# Mutations in a nanobody designed against a Vibrio NLP/P60 family protein

Target sequence: MKHTGTQTLVTLVAVFLLTACASGPENNPRAKVNIKKIDVQLESHVSSKKTDELFHFYKIWHKTPYRYGGTTHKGVDCSGFVQIAFAQLFHQSIPRTTHLQSHIGTPIDYDDRQYGDLVFFKTGFNTLHVGFYLEDNSFMHASSSKGVIISRMDSPYWADTFWQVRRVN

Starting nanobody (VHH): QVQLVQSGGGLVQAGGSLRLSCAASVRISSLLSMGWYRQAPGKQRELVADISDNGIIYYADSGKGRFTISRDNAKNTVYLQMNRLKPEDTAVYYCHADIDGSSGNIAWGQGTQVTVSS

Predicted structure:
Amino acid sequence: MKHTGTQTLVTLVAVFLLTACASGPENNPRAKVNIKKIDVQLESHVSSKKTDELFHFYKIWHKTPYRYGGTTHKGVDCSGFVQIAFAQLFHQSIPRTTHLQSHIGTPIDYDDRQYGDLVFFKTGFNTLHVGFYLEDNSFMHASSSKGVIISRMDSPYWADTFWQVRRVN
Amino acid sequence: QVQLVQSGGGLVQAGGSLRLSCAASVRISSLLSMGWYRQAPGKQRELVADISDNGIIYYADSGKGRFTISRDNAKNTVYLQMNRLKPEDTAVYYCHADIDGSSGNIAWGQGTQVTVSS
């Protein structure tokens, strides 16, 4: 990703930060996940066809609420969402539940994770969570509190609950 | 409590076919998925096929192209059609139903022996 984007953002954001005399509630870029910035970074690292498919998929599913047992735009659970993503993005079928998904494919060392790898977390007593890896420590999943979002694996909560990475094919 | 009753195993020559059935004590539309594991002598239990409540089907590589999973909601039954059977398919086949996606709450059938002679 163009880290010059940070310097470019500082230059262009100097315009924003100077106009951030705008004390509006959302002048803190860290308070919002920058979907457009993520989309641009993903586009630059993946072929234009694959990046377009991922971007389109996320635009459709973003903020879909979490619903236990859900597999539709009205609500998804974590494994149902990942199952849908694998069918639509990777043209692969995976099993329905997080427990089943945690046993397929090949175990992958954390540092060898790649786009499309399944990432698993232990989020409570006998409770598993799943998403799929993107890049730059980011993964896409259905969050129980926020619906379908992109989160960071190195954030305190996800780093603390991390379990394993698995690669299908 | 979900109870699963299996039928349909047996002895068959290599190249033959068998159909396994698994009837559930509840409406299968209320379950997240159903499918089969198998366990050959001296080996760990492995997932063979899974059919999800939304209709997505998973096959393990060992049976892909030869096995077909299907469901009949009116009969609360899931089927595994196994064609072109090989001696390596010899195992006890266990039907499973996933009730709770995150916690591993799984119901199991009693097991059905499938034996494929060379």

The site centred on target residues S93 to L100, running from a loop into a helix, flanked by Y68, Q83 and L128. The nanobody's CDR1 lay against target R96 and T97, CDR2 around target Q83 and S93 to R96, and the framework against target P95 and L100. CDR3 reached target Y68, T97, H99, L100 and L128.

All structures and binding outcomes described here were computed rather than measured. Numbering is sequential along each chain, and residues not labelled as the target's belong to the nanobody.

## Trial 1: L32P and S52G

Mutating L to P at position 32 and S to G at position 52 improved predicted binding, and both were carried forward. The new residues only grazed the target, whereas L32 had rested against target R96 and T97 and S52 had hydrogen-bonded to target Q83. The benefit may have been indirect, since G101 gained a backbone hydrogen bond with target H99 and S103 reached target N126.

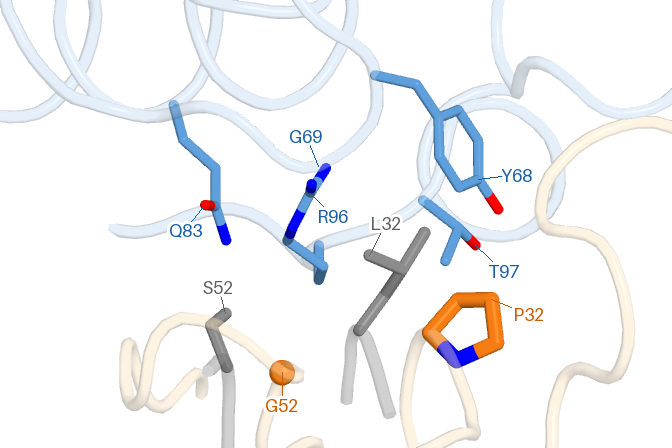
L32P and S52G near target Y68, Q83, R96 and T97, with old side chains gray, new ones orange and target residues blue. Throughout, dashed lines are the polar contacts of just the one model drawn; the text goes by what most predictions agree on, which may be fewer bonds.

## Trial 2: G52P, D53N and Y58F

With G to P at position 52, D to N at 53 and Y to F at 58, the design ranked far below the current lead. F58 kept the tyrosine's contacts, but neutral N53 lost the salt bridge to target R96, which P52 now pressed against. Proline's rigid backbone may have suited CDR2 poorly, though its effect was not isolated.

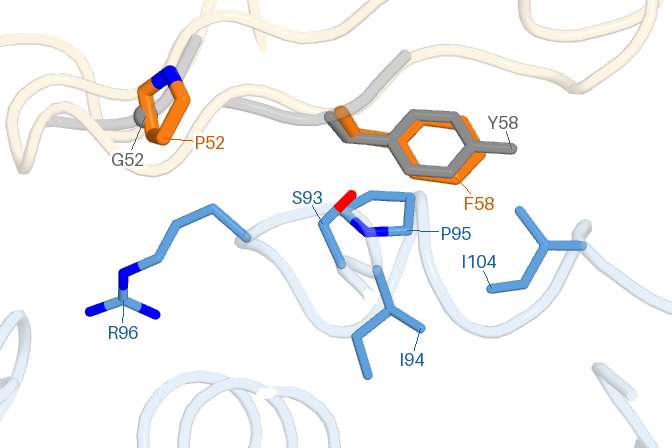
Y58F and G52P beside target S93 to R96.

## Trial 3: N54H and G104L

N to H at position 54 and G to L at position 104 brought a large predicted loss. N54 had touched target T71 and hydrogen-bonded to target Q83, while G104 skimmed target H99. Either larger residue may have crowded the site, but the variant could not be placed reliably.

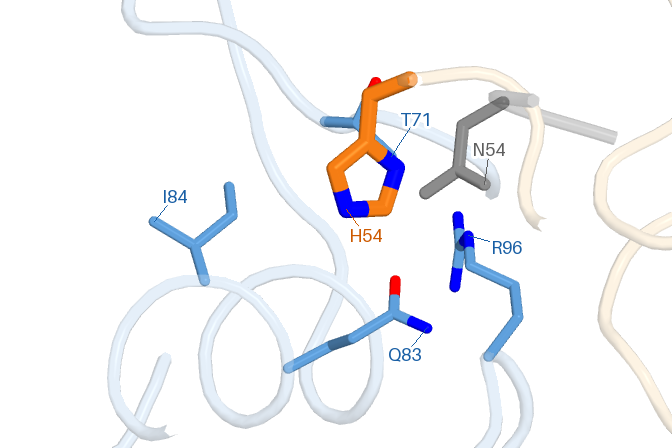
N54H with target T71, Q83 and R96.

## Trial 4: D53E and Y58Q

The pair D to E at position 53 and Y to Q at position 58 came out far behind in the prediction. Glutamate kept the charge that had paired with target R96, while glutamine removed the ring covering target S93 to P95. The binding geometry was uncertain, leaving the cause unresolved.

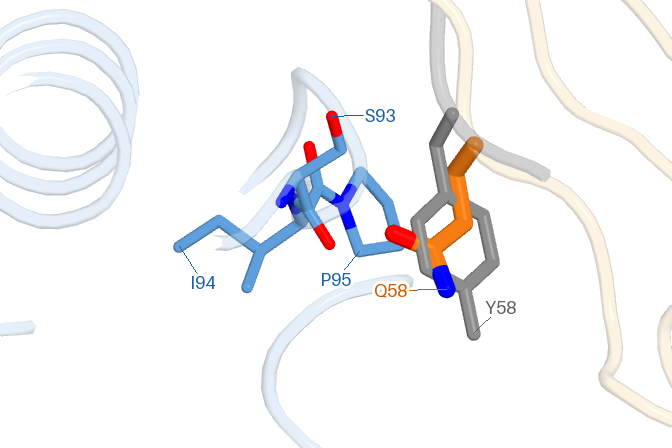
Y58Q beside target S93, I94 and P95.

## Trial 5: I56V and D100N

Predicted binding was essentially unchanged by I to V at position 56 and D to N at position 100, and neither was kept. The smaller valine still met target Q83. N100 hydrogen-bonded through its backbone to target Y68, without evident benefit.

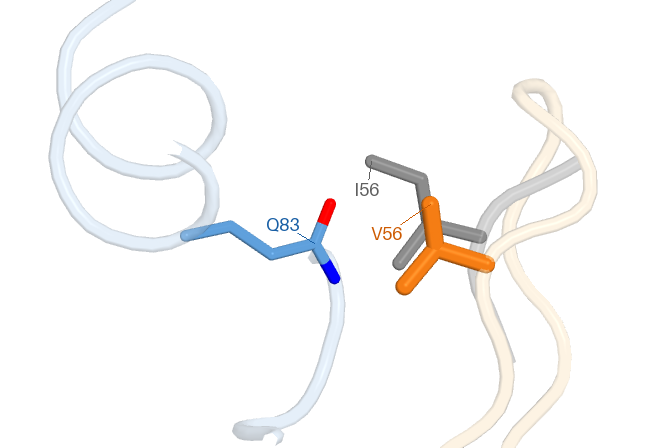
I56V next to target Q83.

## Trial 6: D98T and S102R

D to T at position 98 with S to R at position 102 ranked about level with the current lead, which stayed. T98 still touched target T97 but lacked the aspartate's hydrogen bond. R102 hydrogen-bonded to target Y66 and lay against target Y68, while G101 lost its backbone bonds with target T98 and H99. Gains and losses may have cancelled.

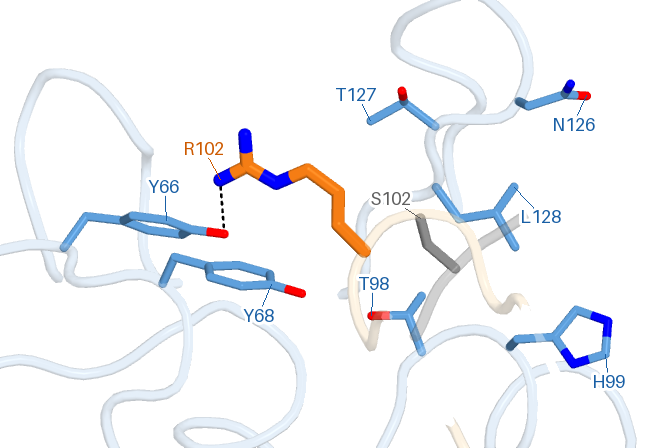
S102R among target Y66, Y68 and L128.

## Trial 7: I56M and G104I

After I to M at position 56 and G to I at position 104, the nanobody was predicted to bind more weakly. M56 preserved the contact with target Q83. I104 replaced S103 against target N126, and G101 lost its backbone bonds with target T98 and H99, suggesting an unfavourable shift of CDR3.

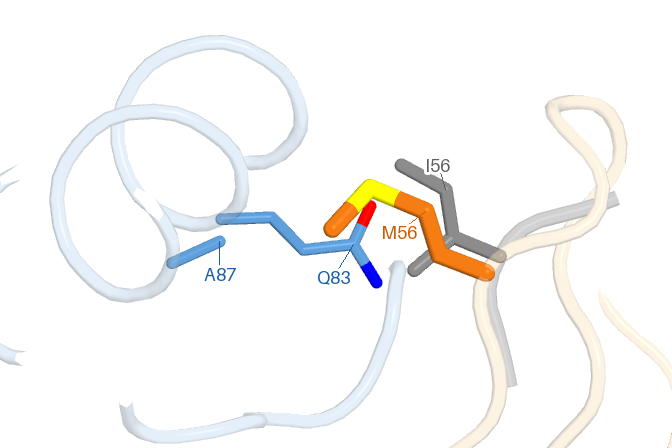
I56M with target Q83 and A87.

## Trial 8: N54L and D98L

Mutating N to L at position 54 and D to L at position 98 sharply reduced predicted binding. No dependable arrangement emerged. Leucine side chains cannot reproduce the hydrogen bonds from N54 to target Q83 and from D98 to target T97, which plausibly contributed.

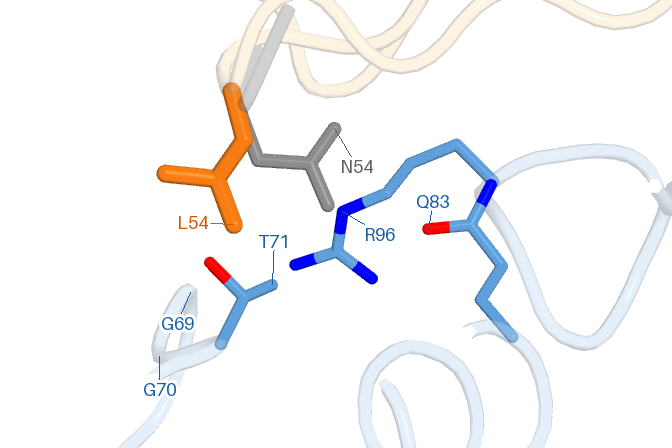
N54L, laid onto the earlier design's pose, near target T71, Q83 and R96.

## Trial 9: G52A and G104E

G to A at position 52 and G to E at position 104 ranked far lower. The glycines had only brushed target R96 and H99, respectively, and the variant's placement was unreliable. Their small size or backbone freedom may have mattered more than their contacts.

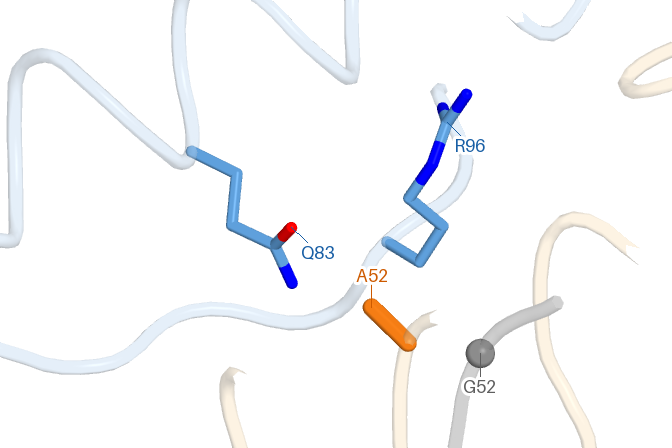
G52A near target Q83 and R96.

## Trial 10: Y58R, G101Y and I106S

Together, Y to R at position 58, G to Y at 101 and I to S at 106 left predicted binding about the same and were not adopted. Y101 spread over target Y68, G69 and R96, and R58 maintained contact with target I94 and P95. However, S106 lost touch with target H99, and D50 lost its bond to the target R96 backbone, possibly offsetting the added packing.

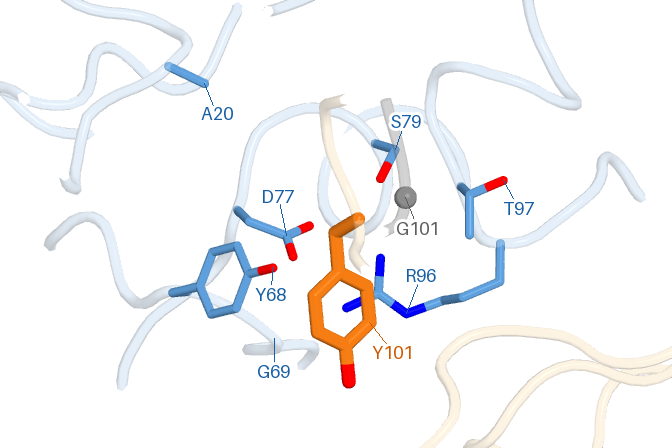
G101Y with target Y68, G69 and R96.

## Trial 11: Y58G and D100W

A large predicted loss followed Y to G at position 58 and D to W at position 100. Glycine removed the side chain covering target S93 to P95, and tryptophan added bulk where D100 had grazed target Y68. Either could have been responsible, and the modelled complex was too uncertain to interpret.

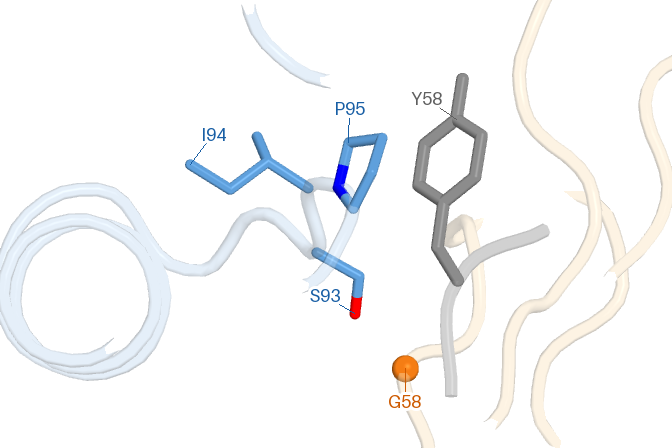
Y58G beside target S93, I94 and P95.

## Trial 12: D100I and G101Y

D to I at position 100 with G to Y at position 101 came out ahead in the prediction and became the current lead. I100 settled against target Y68, which the aspartate had scarcely reached. Y101 covered target Y68, G69 and R96 while keeping backbone bonding with target T98. The pair probably gave the target's aromatic ring and arginine side chain more nonpolar surface to rest on.

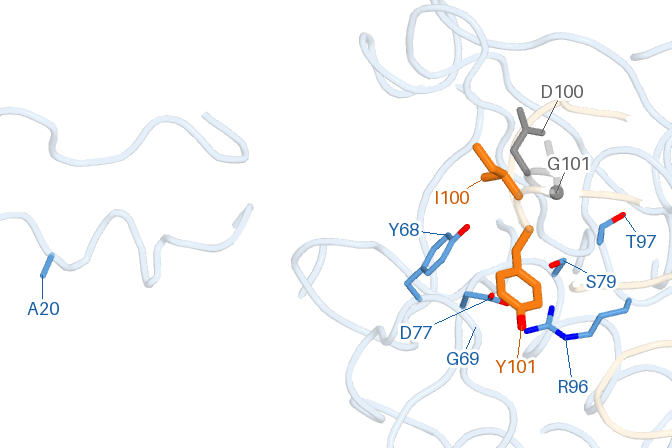
G101Y and D100I near target Y68, G69 and R96.

## Trial 13: I56L and I106V

I to L at position 56 and I to V at position 106 made no clear difference to the ranking, so the current lead stood. L56 still met target Q83 and V106 target H99, suggesting that the exact aliphatic shape mattered little.

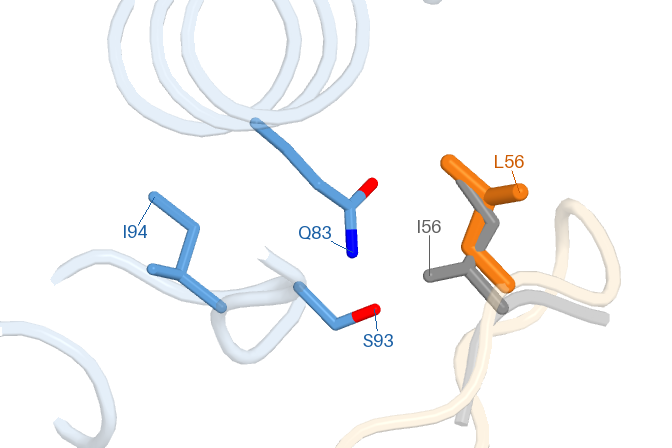
I56L with target Q83, S93 and I94.

## Trial 14: Y101G and S102D

The variant with Y to G at position 101 and S to D at position 102 was predicted to bind far more weakly. The ring's packing against target Y68, G69 and R96 disappeared, as did that of I100 against target Y68. D102 hydrogen-bonded to target T98 but sat near the like charge of target D77. Lost packing and repulsion may both have contributed.

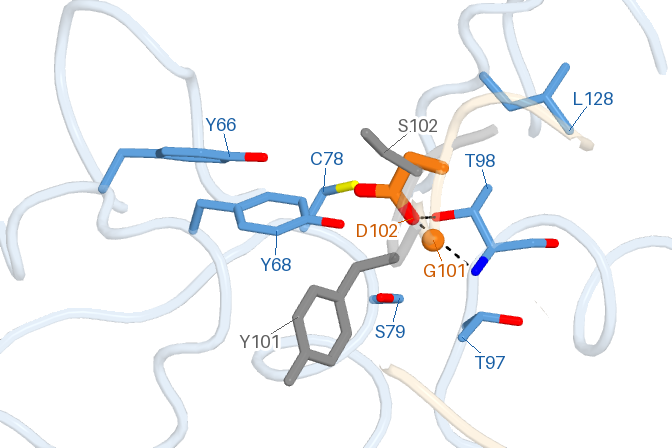
S102D and Y101G among target Y66, Y68, T98 and L128.

## Trial 15: D53S, H96F and S102Y

D to S at position 53, H to F at 96 and S to Y at 102 gave a predicted gain and were retained. Y102 kept the backbone bond with target L128 and added packing against target Y68 and T127. F96 met target L100 as histidine had, perhaps as a better hydrophobic match. S53 gave up the salt bridge to target R96, which was evidently dispensable in this combination.

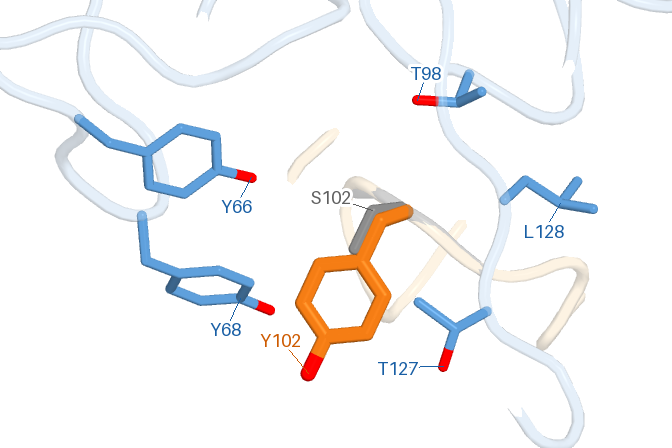
S102Y with target Y68, T127 and L128.

## Final design and the target's preferences

The design from trial 15 was the best overall and ranked far above the start. It combined P32, G52, S53, F96, I100, Y101 and Y102.

Final nanobody: QVQLVQSGGGLVQAGGSLRLSCAASVRISSLPSMGWYRQAPGKQRELVADIGSNGIIYYADSGKGRFTISRDNAKNTVYLQMNRLKPEDTAVYYCFADIIYYSGNIAWGQGTQVTVSS

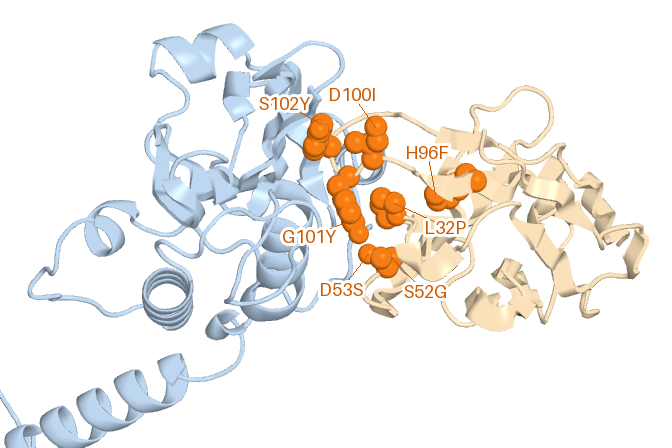
The final complex, with the target pale blue, the nanobody pale orange and side chains that differ from the start as orange spheres.

Mutations always came in groups, so preferences at single positions remain inferences. The predictions favoured aromatic residues at 101 and 102 around target Y68, with backbone hydrogen bonds to target T98 and L128 and isoleucine alongside at 100. They also favoured hydrophobic cover over target I94, P95 and L100, supplied by Y37, L47, Y58 and F96. Short polar side chains completed the interface, with D50 bonding to the target R96 backbone, N54 to target Q83 and D98 to target T97. Positions 56 and 106 accepted more than one aliphatic residue.

The predictions disfavoured combinations that replaced glycine at 52 or 104, replaced N54, put glutamine or glycine at 58, or removed the ring at 101 while placing an acid at 102 near target D77.